# Reading a nanobody interface with a bacterial SinR family protein

A tryptophan on a helix marks this site on a bacterial SinR family protein. An aromatic-rich strand lies nearby, and another helix presents acidic side chains. The structures and all effects on binding described here come from computation, not experiment.

Target sequence: MTTYLVGYDLNREGSNYSEKNKALIELIKDEANGYWHHLDSSWIINSSKTATLLRDRFKTVLDDDDELLVIKVSAPAAWHGFNKSGSDWLVKHIE

Starting nanobody: QVQLQESGGGLVQPGGSLRLSCAASGFTVSDDSMSWVRQAPGEGREWVSRIIGSVGIIYYADSVKGRFTIARDNVKNTLYLLMDSLKSDDTAVYYCARRAFSGRDSEAIQYWGQGTQVTVSS

Backbone model:
């Protein structure tokens, strides 16, 4: 099981922004064995898939001018301002 | 009080067809990732098909592509698996599964039905 940061920047000027955003979020949740979402366009997920396979799946709902990052993350990590649930999740899952 | 109840299984000849149903309660089938998963005798569970969220993105395992169709009826809150061109290899218990999360930081929780038996034999 690998922990990834999934970050994205979606073009808001297209007529399909709302549908695109919803589809991406649903795919991220579908891939995640566990997830953390306390930042706007950033998710932390646990998955048994490679970053390449995850990127390939997530990009199926994106346009050419959308941006997507899938990157493996591990300790050390530090944060500020999340609630107890968000902090506890990071302690448990970032190794 | 999430409940999933499969039905529609039975004995069918090779080349035949069945429609499986999964009646859901305690949640809306279009809000979550819904799956059909099967388990043949002496085998592990094998993912068959998935329909994801209100957008309704659909995936099939290679072994069933072109033969099976996943669908849902949001009025009846029911998931379906339409199975055509059935083979002996399709003999299994078929489970409806719901994958859900609670809140902004959680583990996936998998909910299973009791299963319905599909037997393909001459």
């Amino acid at each position: 099981m690998t922990t990834y940061l999934v970050g994205y920047d979606l073009n808001r000027e297209g007529s399909n922004y709302s549908e695109k955003n919803k589809a991406l979020i649903e795919l991220i949740k579908d891939e995640a064995n566990g997830y953390w979402h306390h930042l706007d366009s950033s998710w932390i997920i646990n998955s048994s898939k490679t970053a390449t396979l995850l990127r390939d799946r997530f990009k199926t709902v994106l346009d050419d001018d959308d941006e997507l990052l899938v990157i493996k993350v591990s300790a050390p990590a530090a944060w500020h301002g999340f609630n107890k649930s968000g902090s506890d999740w990071l302690v448990k899952h970032i190794e | 009080q999430v409940q999933l109840q499969e039905s529609g299984g039975g004995l069918v000849q090779p080349g035949g067809s069945l429609r499986l149903s999964c009646a859901a309660s305690g949640f809306t089938v279009s809000d979550d990732s819904m799956s059909w998963v099967r388990q043949a005798p002496g085998e592990g569970r094998e993912w068959v098909s998935r329909i994801i969220g209100s957008v309704g993105i659909i995936y099939y395992a290679d072994s069933v592509k072109g033969r099976f169709t996943i669908a849902r009826d949001n009025v009846k809150n029911t998931l379906y698996l339409l199975m055509d061109s059935l083979k002996s290899d399709d003999t299994a218990v078929y489970y409806c599964a719901r994958r859900a999360f609670s809140g902004r930081d959680s583990e996936a929780i998998q909910y299973w039905g009791q299963g319905t038996q599909v037997t393909v034999s001459s």

Numbering is sequential along each chain, not by an antibody scheme. The nanobody's CDR3 meets that tryptophan, W89, and the target strand N33 to W36, while CDR1 and CDR2 face target E26 and D30. Each variant is compared with the parent, the best design so far.

## I to L at position 52

Problem: In CDR2, I52 rests against target E26 and D30. Does moving its branch point matter?

Solution: Predicted binding is stronger, and L52 enters the parent. Leucine touches the same residues, binder I57 gains contact with target A23, and binder S33 and S54 lose hydrogen bonds. These contacts do not clearly explain the gain.

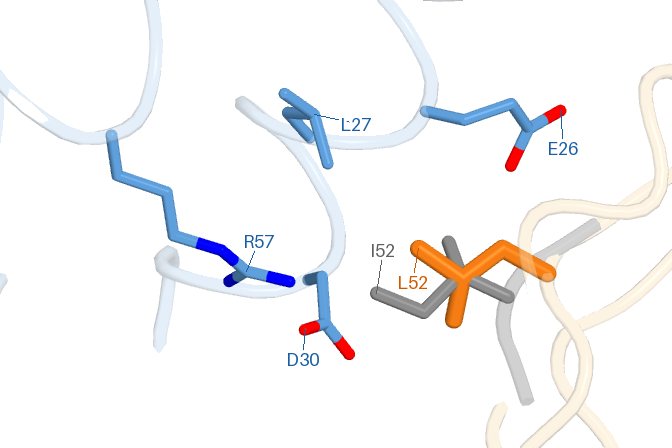
I to L at position 52, with the old side chain gray, the new one orange, and target E26, L27, D30 and R57 blue. The close-ups each come from a single predicted structure, whose polar contacts are dashed; the discussion ignores those that don't recur across predictions.

## G to R at position 53

Problem: G53 in CDR2 only grazes target E26. What happens when arginine faces that acid?

Solution: The replacement is computed to be unfavorable. R53 forms a salt bridge with E26 but also approaches target K29. Repulsion, or the loss of glycine's backbone freedom, may outweigh the pairing.

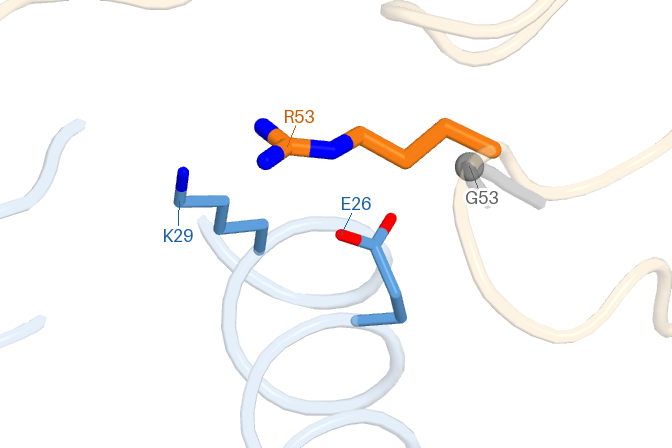
G to R at position 53, beside target E26 and K29.

## S to E at position 102, R to E at 104, D to N at 105

Problem: In CDR3, S102 has no steady contact, R104 meets target H37 and H38, and D105 lies against target W36, H38, S85 and W89. How does redistributing charge here fare?

Solution: Predicted binding weakens. E104 hydrogen-bonds to H38 but loses the backbone pairing with H37, N105 keeps bonds to H38 and S85, and E102 stays unengaged. The lost pairing may matter, but no replacement is isolated.

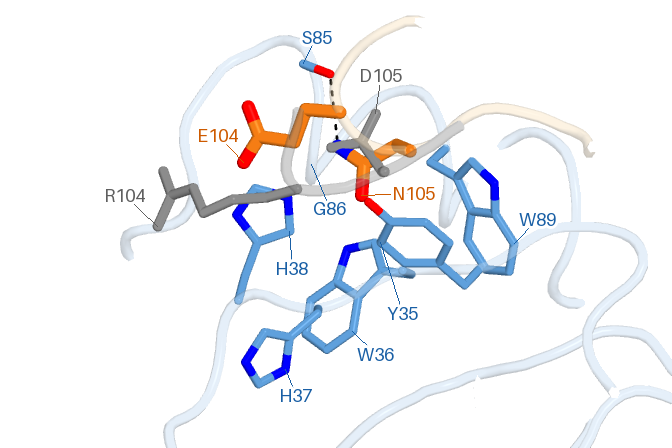
D to N at position 105 and R to E at 104, near target H37, H38, S85 and W89.

## D to N at position 105

Problem: Binder D105 hydrogen-bonds to target H38 and S85, beside W36 and W89. What does its amide counterpart do alone?

Solution: It is computed to be favorable and is carried forward. N105 keeps those bonds and adds one to the S85 backbone, while binder E107 bonds to W89. A neutral amide probably costs less than a charge to bury beside tryptophans. The previous loss therefore seems to involve one or both glutamates.

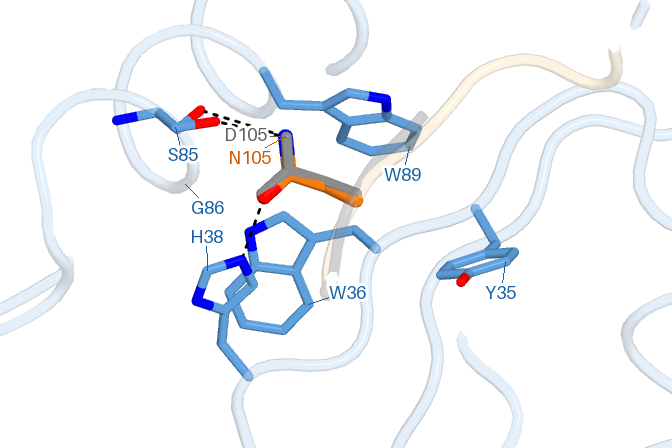
D to N at position 105, among target W36, H38, S85 and W89.

## Y to R at position 59, G to R at 103, A to G at 108

Problem: Y59 in CDR2 hydrogen-bonds to target R57, while the CDR3 backbone at G103 and A108 bonds to target Y35 and N33, respectively. What follows from replacing all three?

Solution: Predicted binding is far weaker, with no reliable placement of the nanobody. Repulsion from R57, crowding at 103 or a looser loop could each contribute.

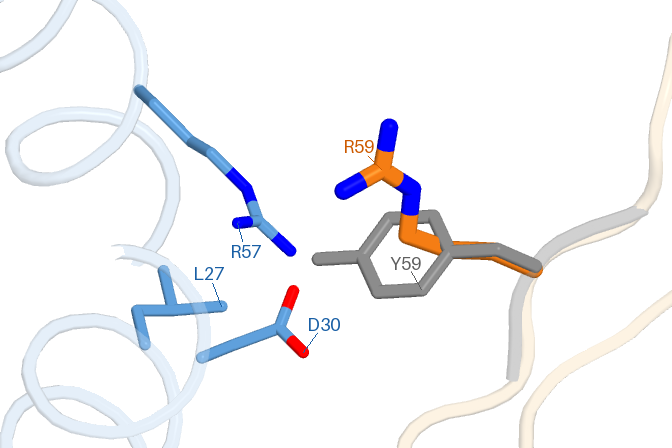
Y to R at position 59, overlaid on the parent's pose near target L27, D30 and R57.

## S to H at position 33, S to E at 102, A to H at 108

Problem: S33 in CDR1 brushes target D30, binder S102 brushes target Y35, and binder A108 pairs backbones with target N33. How are larger side chains received?

Solution: Predicted binding strengthens, and this variant becomes the parent. H33 lies against target E26, K29 and D30 and hydrogen-bonds to E26. The E102 backbone bonds to Y35, while H108 trades backbone pairing for packing against N33. Fuller coverage of the helix may help, though this variant alone cannot assign credit.

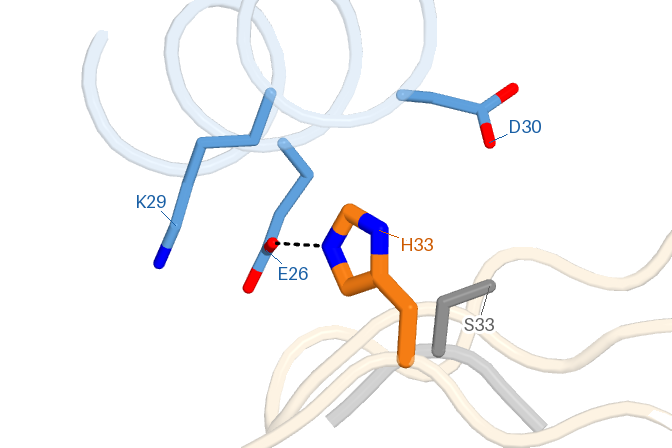
S to H at position 33, facing target E26, K29 and D30.

## S to G at position 54, N to P at 105, S to T at 106

Problem: Binder S54 skims target E26, N105 bonds to target H38 and S85, and S106 contacts target Y35 and W89. What comes of altering their backbone preferences?

Solution: The combination is computed to be highly unfavorable, and no dependable complex emerges. Proline lacks asparagine's hydrogen-bonding side chain and constrains the loop, making it a plausible but unproven cause.

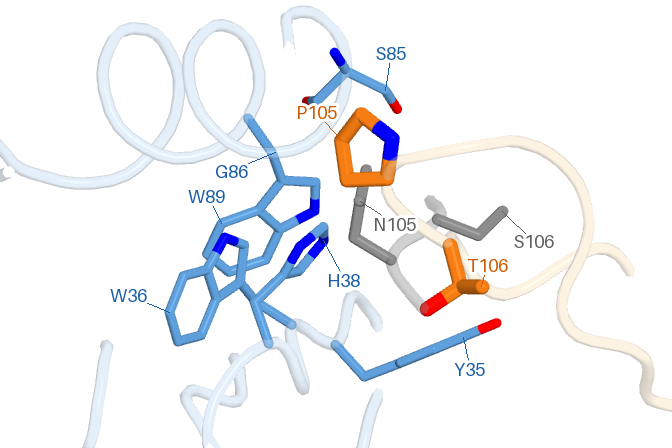
N to P at position 105 and S to T at 106, overlaid on the parent's pose near target Y35, H38, S85 and W89.

## S to G at position 106

Problem: Binder S106 leans on target Y35 and bonds through its backbone to Y35 and W89. Does its side chain matter?

Solution: Without it, predicted binding is weaker. Glycine keeps the backbone pairing with Y35 but loses the packing and the W89 bond, and binder E107 loses its salt bridge to target K92. Serine probably steadies the loop.

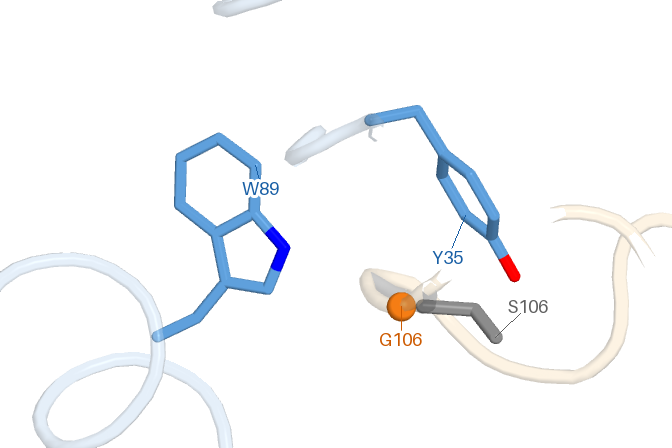
S to G at position 106, beside target Y35 and W89.

## L to I at position 52

Problem: Binder L52 now rests on target D30 alone. How does isoleucine fare in this parent?

Solution: Predicted binding is much weaker, although I52 touches target E26, L27 and D30. The contacts do not explain this; perhaps branching next to the backbone fits poorly.

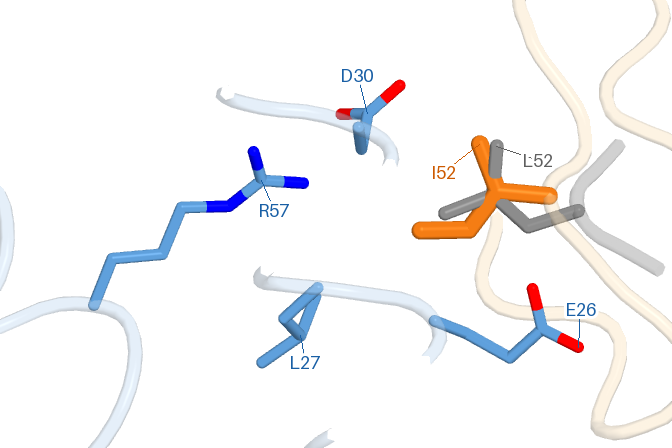
L to I at position 52, near target E26, L27, D30 and R57.

## H to S at position 33, L to I at 52, R to D at 104

Problem: Binder H33 and L52 meet the acidic helix, and R104 lies against target H38. What do two reversions and a charge reversal bring?

Solution: Together they are computed to be strongly unfavorable. S33 bonds to target D30 but loses histidine's packing, and I52 touches target E26 and D30. D104 keeps its backbone bond to target H37 but leaves H38. Since I52 is costly alone, the acid's share is unknown.

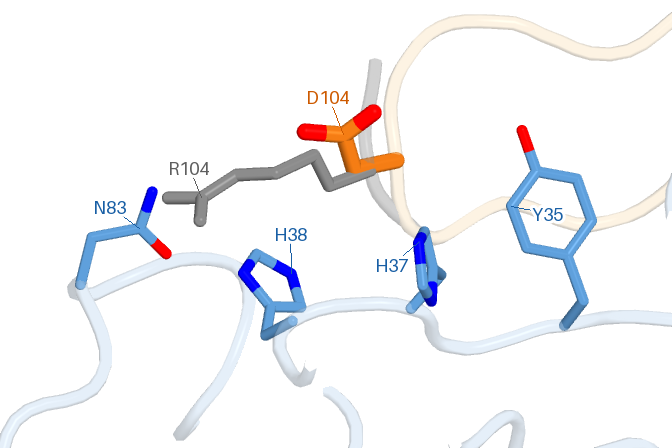
R to D at position 104, near target Y35, H37, H38 and N83.

## E to T at position 107

Problem: E107 in CDR3 forms a salt bridge with target K92 and hydrogen-bonds to H93. What does a shorter, neutral residue do?

Solution: Predicted binding becomes far weaker. T107 loses both partners and only skirts target N33 and G34, suggesting that glutamate's reach and charge suit this spot.

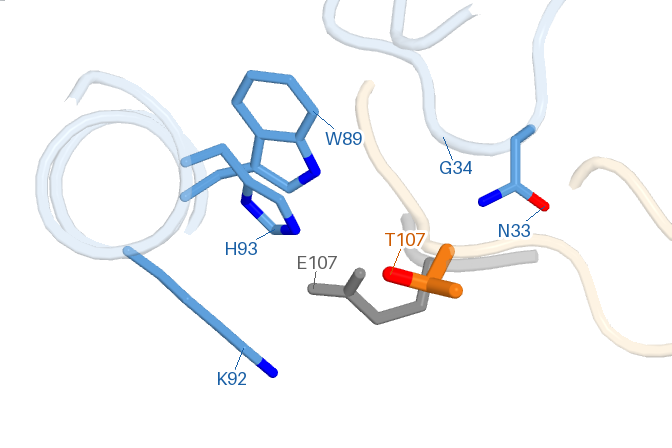
E to T at position 107, with target N33, G34, K92 and H93.

## H to S at position 33, L to I at 52, H to A at 108

Problem: Binder H33 and L52 share target D30, and H108 touches target N33. What if all three revert?

Solution: The result is much weaker predicted binding. S33 bonds to D30, I52 touches target E26 and D30, and A108 regains backbone pairing with N33. The restored bonds apparently cannot offset what is removed.

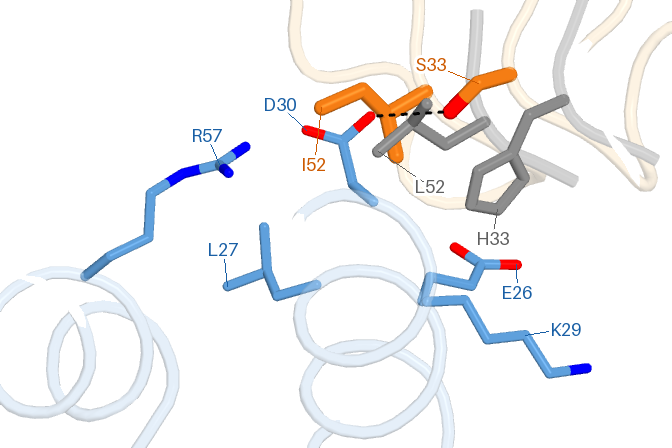
L to I at position 52 and H to S at 33, near target E26, L27, K29 and D30.

## H to E at position 33, L to N at 52, S to L at 106

Problem: Binder H33 and L52 contact the acidic helix, while S106 adjoins target Y35. How do an acid, an amide and a leucine compare?

Solution: They are computed to be very unfavorable, leaving no trustworthy binding geometry. Target E26 and D30 may repel E33, and L106 may crowd Y35, but the effects cannot be separated.

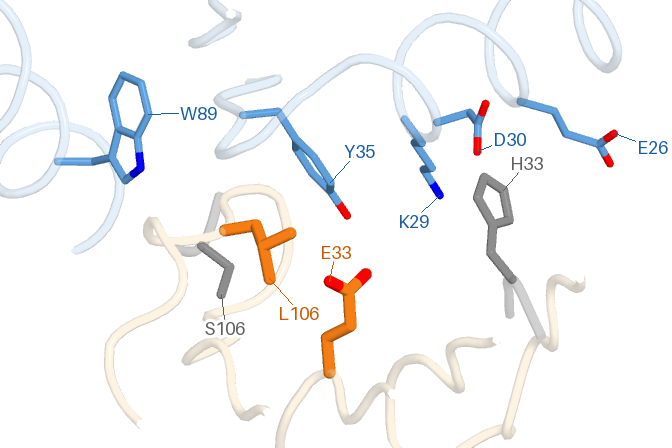
S to L at position 106 and H to E at 33, with target E26, D30, Y35 and W89.

## N to I at position 105

Problem: Binder N105 bonds to target H38 and S85 beside W36 and W89. Would a hydrophobic residue suit these neighbors?

Solution: Predicted binding is far weaker. I105 contacts W36, S85 and W89 but forfeits the hydrogen bonds. Despite its aromatic walls, this pocket seems to need a polar partner.

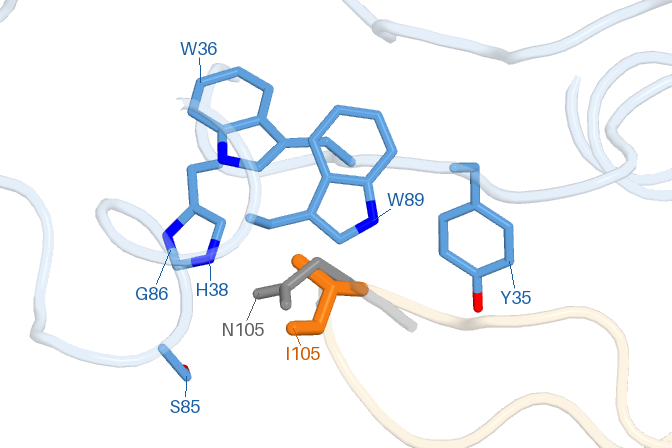
N to I at position 105, among target W36, H38, S85 and W89.

## L to R at position 52

Problem: Binder L52 sits against target D30. What does a positive charge do there?

Solution: It is computed to be highly unfavorable, and the nanobody's placement becomes uncertain. Arginine may be too bulky, or be repelled by binder R50, which already pairs with D30, and by target R57.

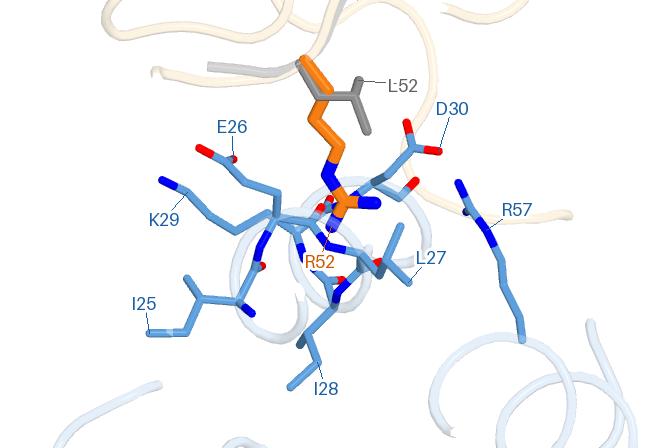
L to R at position 52, overlaid on the parent's pose near target E26, D30 and R57.

## H to S at position 33

Problem: Binder H33 spans target E26, K29 and D30. What happens when it alone reverts?

Solution: Predicted binding weakens greatly. S33 holds no steady contact, and binder E102 and S106 lose contacts with target Y35. This isolates histidine's value and suggests that it also helps seat CDR3.

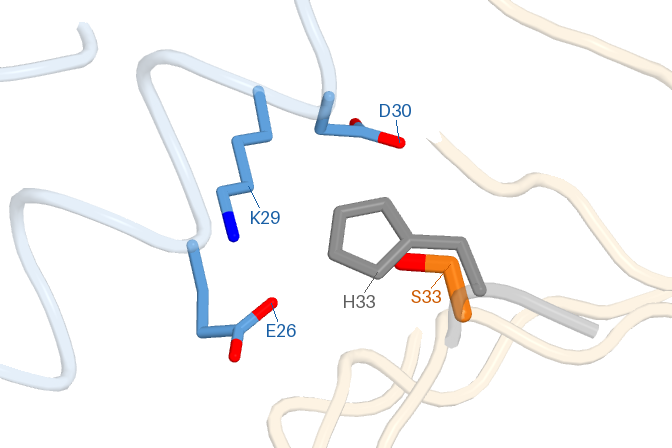
H to S at position 33, facing target E26, K29 and D30.

## What this target wants

The best design carries S to H at position 33, I to L at 52, S to E at 102, D to N at 105 and A to H at 108. Its interface is confidently modelled, and its predicted binding is far stronger than the starting nanobody's.

Final sequence: QVQLQESGGGLVQPGGSLRLSCAASGFTVSDDHMSWVRQAPGEGREWVSRILGSVGIIYYADSVKGRFTIARDNVKNTLYLLMDSLKSDDTAVYYCARRAFEGRNSEHIQYWGQGTQVTVSS

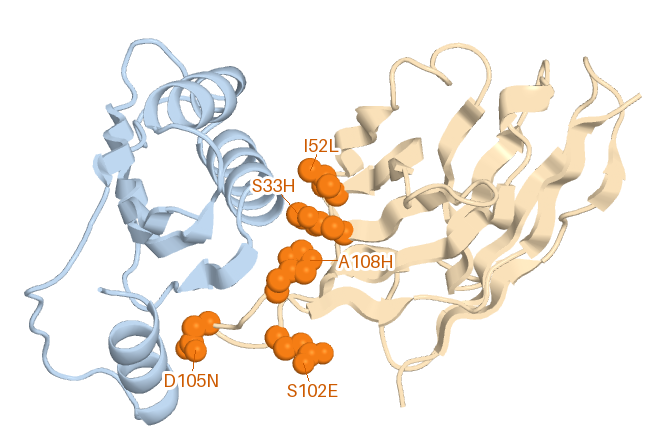
The final complex, with the target pale blue, the binder pale orange and the changed side chains as orange spheres.

Against the acidic helix, the predictions favor histidine at binder position 33 and leucine at 52. In CDR3, they favor a neutral, hydrogen-bonding amide at 105, a small serine at 106 and glutamate at 107 reaching target K92 and H93, alongside backbone bonds to target Y35 and H37. Binder E102 and H108 are accommodated, but their separate value is unknown.

The predictions argue against isoleucine at 52, arginine at 52 or 53, a hydrophobic residue at 105 and shorter side chains at 33, 106 or 107. Acids at 104 are suspect, though seen only in combinations. An added contact or salt bridge appears to help only when the side chain also suits its neighbors.